# Reshaping a Minibinder Against a TetR Family Regulator

The binder covers a largely helical surface of a TetR family transcriptional regulator from Burkholderiaceae. Glutamates and arginines surround small hydrophobic patches there, and the 73-residue minibinder lays its strands across them.

Target sequence: MARPRQFDAQTALSAAQDAFWAKGYNATSTRELTQAMGLTQPSLYNAFGDKRTLFLQALEDYLNHTLRERIARLEGTLPPAQALEAFFAESIERGVSDPQHRGCMLINTALDASADDPELAAIVAEELTTLGHFFERTIRAGQADGTVDPTLAARDVSATLLSVQIGLRVMSRVMPDRALLEASVRPVLALLERKPRGTT

Starting binder: MKLVSVTTTPSGLISVFSYEDKDGERYMVLLYKQENGSYLLFYENEIYKIKPSEVPSAKTDKEVVEEAIKILE

Co-folded model of the target and the binder:
């Protein structure tokens, strides 16, 4: 049973997410958050708790509408090779089309938190592990259906794809050049192709 | 809707379109060109199968996306 609210909680959370995504947890002040959310400070705390709890909710909402949604939508709907292509094509398009070039909130959080906040770093690591598992099982599915090179060590290649995704999203913050982002992905996608080889 | 940009995969089978609505909100549409000649369109959190006969005037992937969205509206 939901309690009545004086404001739209989802709209407020989205505004907080945009602020955190643009500036990060530490650099975003409570005043900036209340201004962005259209709330008073008491209303913010009553609805969302403290700044840290709000940040974790914003990050969770971000993941549900980005990485988790993308994986859920692509897996099982597209053939494995095309699911991997689509995953990176969406990452490239988000990087190029974002007028603020904010990168990935998850990866940005990882870079900000790993040394100073082990609990948050563990949360981020778990999500990145989930992404790596998606890559690995999708590679294996493509190997099983004959569209991905069966000689590849799926675990090693999945770690490479994870590294490429991280690099791509970091580059998109400062070098959101379509040609560069496409070039960063093209060789690893080509690696996956089942290639006829002349034996000599 | 107004096309902002598009990313097409090396295979040419996947294209991701970024659009802007009249309120300035950005959204993405994914087009997958299946082997059987039909399309999968990922739009507004839904997946639609589009036959070429349903978009007979479309000559480009962009036109397929935009004509299909008009039909789904």

All structures and binding effects here are computed, not observed. Each round modifies the incumbent, the best design so far. Among the residues discussed, those numbered below 60 belong to the binder and the rest to the target.

## Round 1: p.Ser11Gln/p.Arg26Glu/p.Tyr32Phe

Ser11 hydrogen-bonds to target Glu85 and Arg26 to the Ser97 backbone, while Tyr32 rests against Leu78, Pro79 and Gln82. These substitutions sharply reduce predicted binding. No reliable complex emerges, so their contributions cannot be separated. The starting design remains the incumbent.

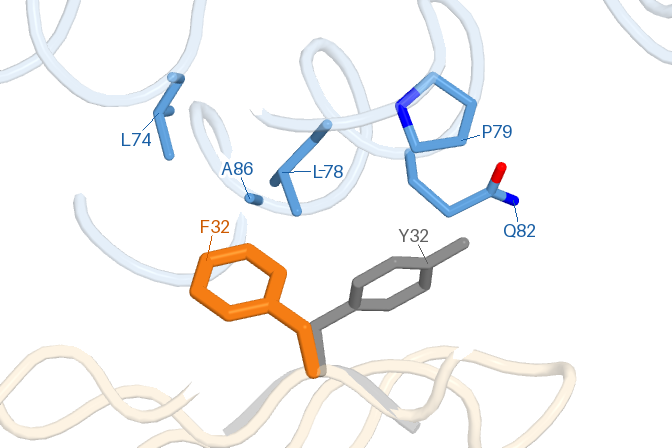
Binder p.Tyr32Phe is overlaid on the earlier pose near target Leu78, Pro79 and Gln82, with the old side chain gray, the new orange and target residues blue. Here and below, any dashes link polar atoms that lie close in one sampled model; the discussion ignores those that don't recur across predictions.

## Round 2: p.Ser5Asn/p.Ser11Tyr

Ser5, on the first strand, hydrogen-bonds to Glu93 and Arg178; loop residue Ser11 bonds to Glu85. The modelled interaction suffers greatly. The binder's placement becomes uncertain, perhaps because larger side chains cannot reproduce the serines' short-range bonds.

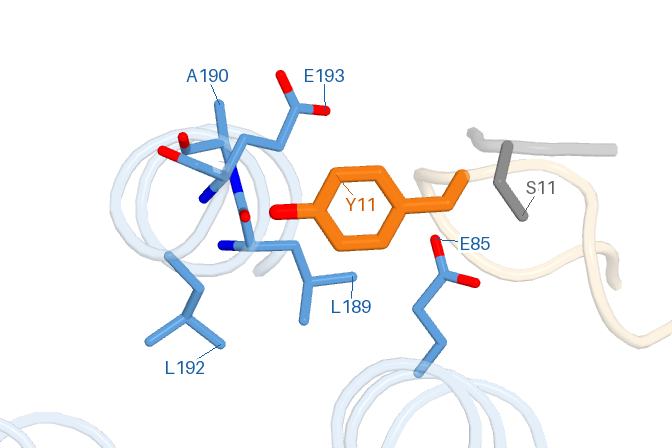
Binder p.Ser11Tyr is overlaid on the earlier pose near target Glu85 and Leu189.

## Round 3: p.Ser18Thr/p.Phe42Asn

Ser18, on the second strand, bonds to Glu93 and Ser97; Phe42, on the fourth, covers Arg73, Thr77 and Leu78. The predicted effect on binding is favorable, and both substitutions are kept. Thr18 retains the Glu93 bond and leans on Ser97, Asn42 touches only Arg73, and Met28 gains contact with Glu90. Threonine's preference for strands may help, as may a polar neighbor for the arginine.

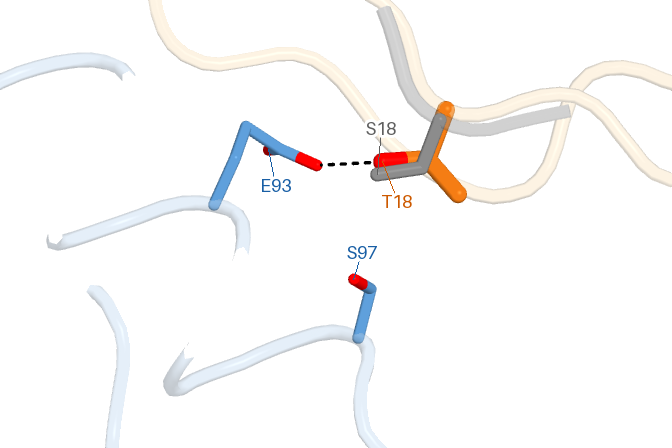
Binder p.Ser18Thr appears with target Glu93 and Ser97.

## Round 4: p.Val6Asn/p.Thr9Glu

The Val6 backbone bonds to Glu93 and Arg178, and loop residue Thr9 to Glu85. In the model, this pair seems to hurt binding badly. Asn6 makes no lasting contact, and Thr7 loses part of its grip. Glu9 sits near Glu85 and Glu182, suggesting charge repulsion.

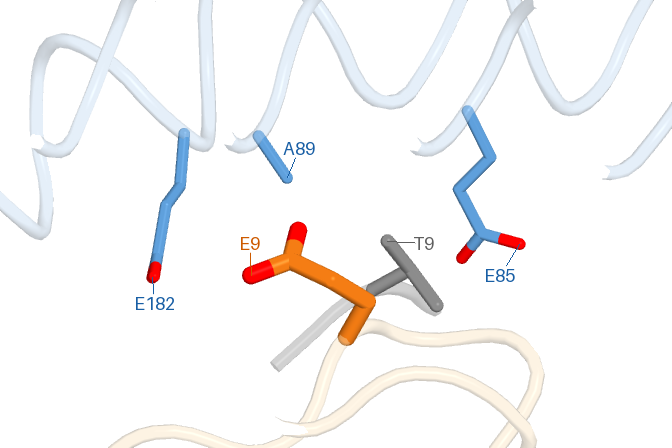
Binder p.Thr9Glu appears with target Glu85, Ala89 and Glu182.

## Round 5: p.Thr18Tyr/p.Met28Asn

Thr18 bonds to Glu93, while Met28, on the third strand, lies against Glu90, Glu93 and Arg94. Once both change, predicted binding becomes far weaker. No dependable arrangement is found; added bulk at 18 or lost packing at 28 could be responsible.

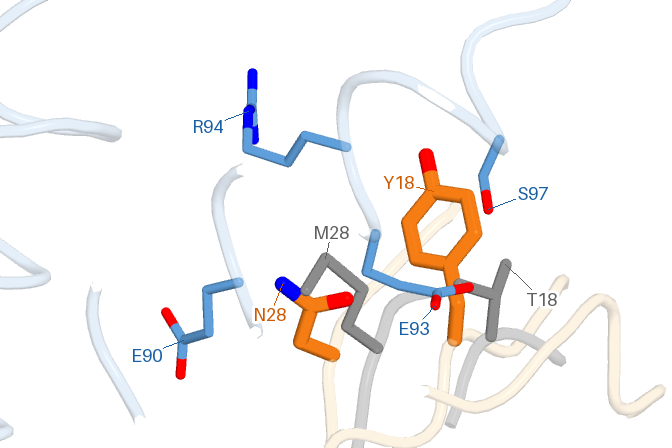
Binder p.Thr18Tyr/p.Met28Asn appears with target Glu90, Glu93, Arg94 and Ser97.

## Round 6: p.Thr7Lys/p.Thr9His

Thr7 nestles against Ala89, Ile92 and Glu93, bonding to Glu93 and Arg178; Thr9 holds Glu85. The substitutions greatly reduce computed binding. The complex is unresolved, but long, flexible lysine seems a poor replacement for threonine's closely paired methyl and hydroxyl groups.

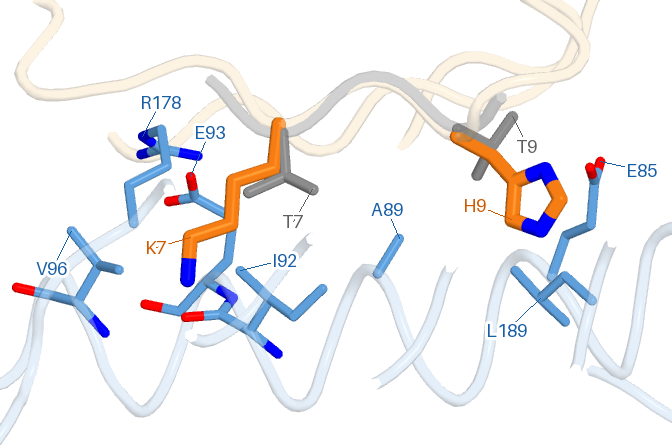
Binder p.Thr7Lys/p.Thr9His is overlaid on the earlier pose near target Glu85, Glu93 and Arg178.

## Round 7: p.Thr7Glu/p.Arg26Lys/p.Asn45Met

Thr7 bridges Glu93 and Arg178, Arg26 reaches the Ser97 backbone, and loop residue Asn45 grazes Glu69. The predicted interaction suffers severely. No trustworthy placement results, though a carboxylate beside Glu93 is a plausible liability.

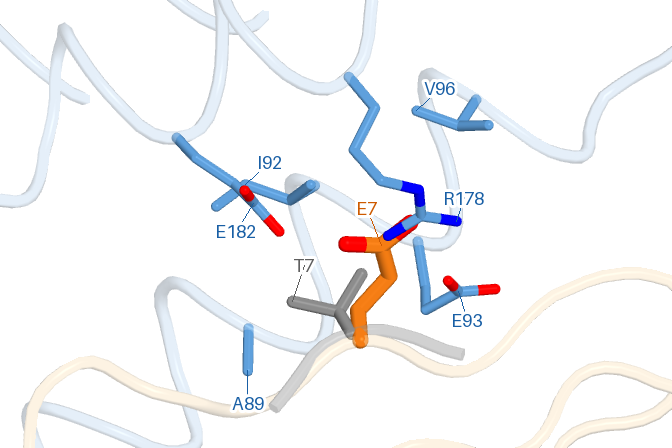
Binder p.Thr7Glu is overlaid on the earlier pose near target Ile92, Glu93 and Arg178.

## Round 8: p.Leu40Phe

Leu40, on the fourth strand, only brushes Thr77. This lone substitution seems to hurt modelled binding greatly. The binder no longer docks convincingly, which so marginal a contact does not explain.

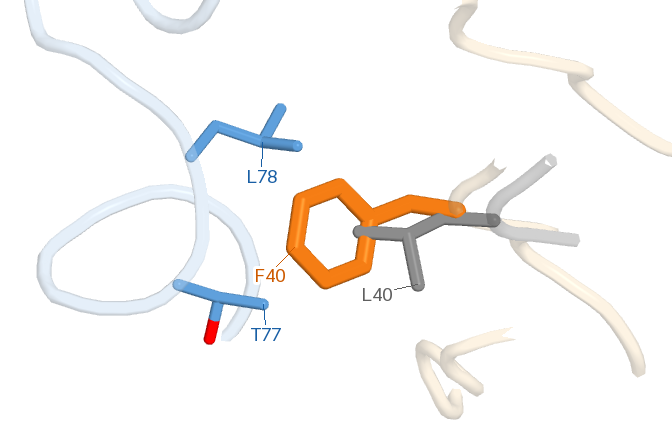
Binder p.Leu40Phe appears with target Thr77 and Leu78.

## Round 9: p.Ile14Val/p.Leu40Lys

Ile14, on the second strand, sits against Gln82 and Ala86; Leu40 skims Thr77. With these substitutions, the design becomes a tighter predicted binder and the new incumbent. Val14 keeps Ala86, and Lys40 scarcely reaches Thr77. Tyr32 trades Pro79 and Gln82 for Thr77 and a hydrogen bond to Arg73. The smaller valine may allow this resettling, although neither change is tested alone.

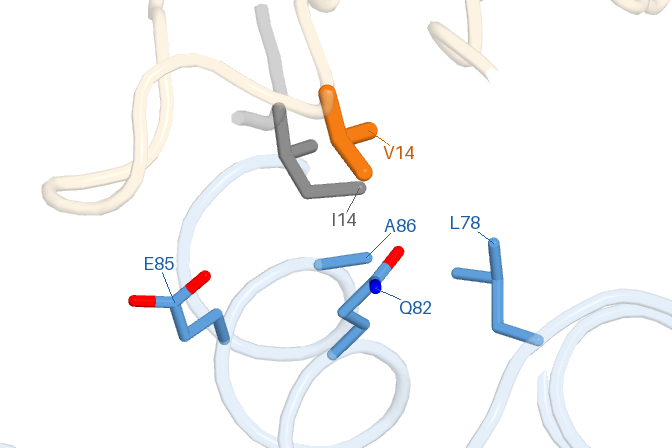
Binder p.Ile14Val appears with target Gln82 and Ala86.

## Round 10: p.Leu13Ser

Loop residue Leu13 leans on Gln82. Serine boosts predicted binding and is carried forward. The Ser13 and Lys33 backbones now bond to Gln82, as does Gln34, while Val14 touches it. Removing leucine probably lets polar partners gather around this amide, outweighing the loss of Pro10's contact with Leu189 and Ser11's backbone bond to Glu85.

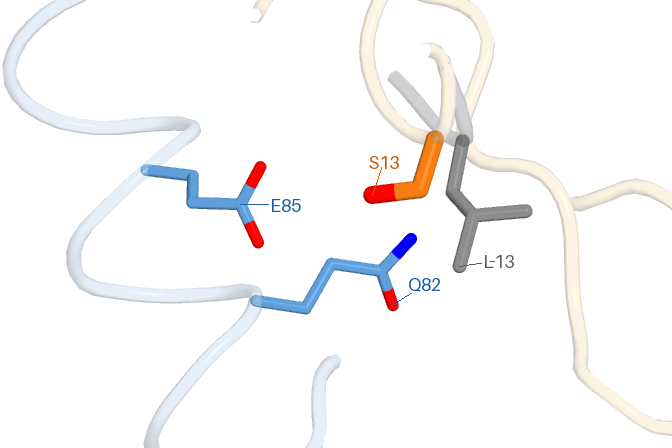
Binder p.Leu13Ser appears with target Gln82 and Glu85.

## Round 11: p.Leu30Ser/p.Gln34Met/p.Ser57Asn

On the third strand, Leu30 abuts Glu90 and Gln34 bonds to Gln82; Ser57 has no stable target contact. The computed interaction benefits, and all three substitutions join the incumbent. Ser30 and Tyr32 both bond to Glu90, Tyr32 reaches Leu74, and Met34 covers Leu78. Asn57 stays uninvolved. The likely gain is better matching: hydroxyls meet a carboxylate, and methionine meets leucine.

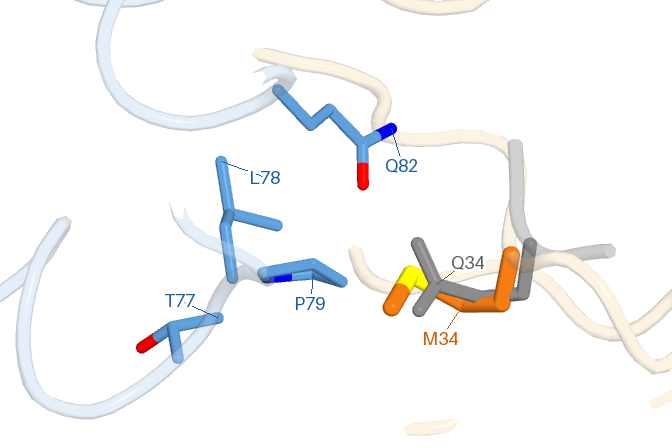
Binder p.Gln34Met appears with target Leu78 and Gln82.

## Round 12: p.Thr7Asn/p.Lys40Tyr

Thr7 still bridges Glu93 and Arg178, and Lys40 by now bonds to the Thr77 backbone. The expected effect on binding is unfavorable. Asn7 bonds to the Ala89 backbone but gives up that bridge and the Ile92 contact; Tyr40 touches Thr77 without bonding. Either loss could explain the decline.

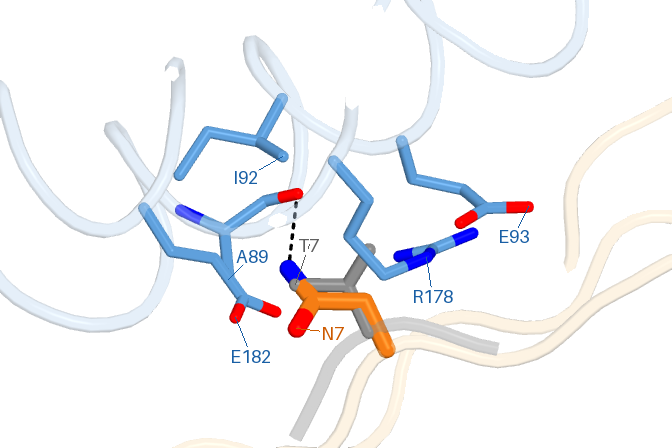
Binder p.Thr7Asn appears with target Ala89, Glu93 and Arg178.

## Round 13: p.Val6Asp/p.Met34Tyr

Val6 bonds to Arg178 through its backbone, and Met34 covers Leu78. The pair seems to hurt predicted binding. Both contacts survive, and Tyr34 bonds to the Thr77 backbone. However, Lys40 loses Thr77 and Thr7 loses its packing against Glu93, so the new bond may merely displace an existing one.

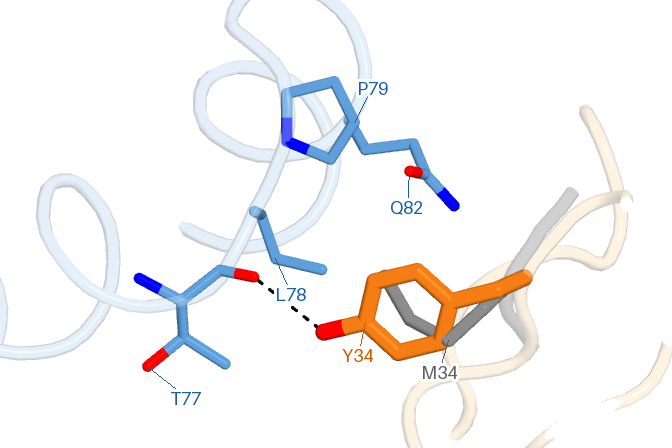
Binder p.Met34Tyr appears with target Thr77 and Leu78.

## Round 14: p.Val14Ile/p.Thr18Tyr

Val14 touches Gln82 and Ala86; Thr18 bonds to Glu93 and Ser97. Once both are replaced, modelled binding becomes much weaker. Ile14 keeps the same partners, whereas Tyr18 lies against its partners without hydrogen bonds. Tyrosine, also present in round 5, is the likelier cause.

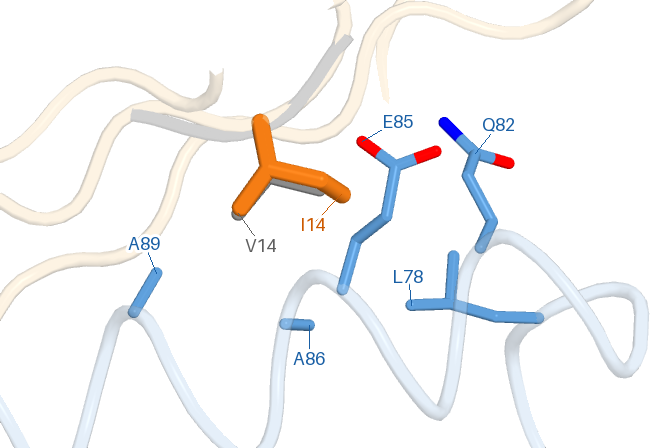
Binder p.Val14Ile appears with target Gln82 and Ala86.

## Round 15: p.Ile47Val

Ile47, on the fifth strand, contacts Arg73 and Thr77. Shortening it does not appreciably alter predicted binding, so the incumbent stays. Val47 retains only Arg73, suggesting that its reach to Thr77 matters little.

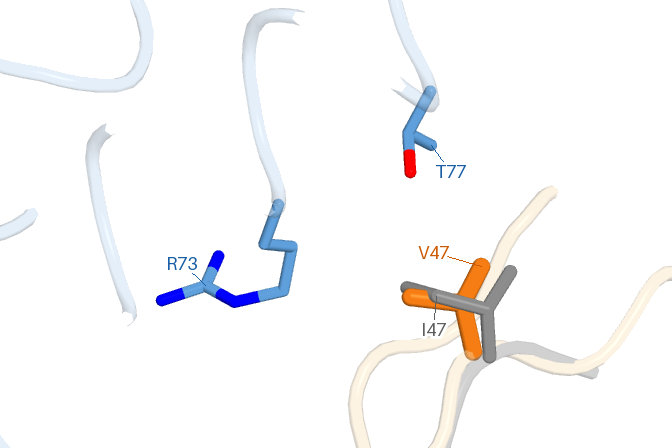
Binder p.Ile47Val appears with target Arg73 and Thr77.

## Round 16: p.Thr9Ser/p.Arg26Glu

Thr9 bonds to Glu85, and Arg26 to the Ser97 backbone. The computed interaction is essentially unaffected, and neither substitution is kept. Ser9 preserves its bond, while Glu26 only grazes Ser97 and Pro99. New bonds from Ser11 and Ser13 may offset the losses at Ser97 and around Glu90.

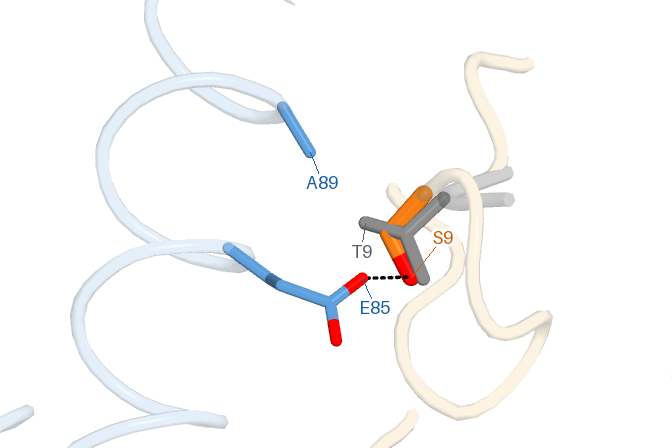
Binder p.Thr9Ser appears with target Glu85 and Ala89.

## The resulting design

The best design is the round 11 incumbent, predicted to bind far better than the start. It carries p.Leu13Ser/p.Ile14Val/p.Ser18Thr/p.Leu30Ser/p.Gln34Met/p.Leu40Lys/p.Phe42Asn/p.Ser57Asn.

Final sequence: MKLVSVTTTPSGSVSVFTYEDKDGERYMVSLYKMENGSYKLNYENEIYKIKPSEVPNAKTDKEVVEEAIKILE

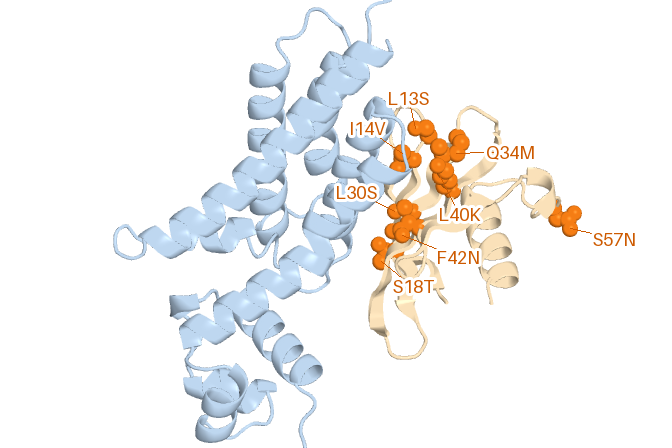
The final complex shows the target in pale blue and the binder in pale orange, with substituted side chains as orange spheres.

## What this target wants

The predictions favor small hydroxyl side chains facing the target's glutamates: Ser5, Thr7 and Thr18 at Glu93, Thr9 and Ser11 at Glu85, and Ser30 at Glu90. Thr7 appears central, since it also engages Ile92 and Arg178. Serine at 13, the only improvement tested alone, seems to let the binder's backbone engage Gln82.

Hydrophobic contacts are compact: Val14 and Val16 cover Ala86 and Ala89, Met28 lies along Glu90 and Arg94, and Met34 meets Leu78. Tyr32 combines packing with bonds to Arg73 and Glu90, while polar Lys40 and Asn42 meet Thr77 and Arg73.

The predictions disfavor phenylalanine at 40. Less certainly, because these changes come in combinations, they also argue against replacing Thr7, putting an acid at 9, or placing bulky side chains at 11 and 18.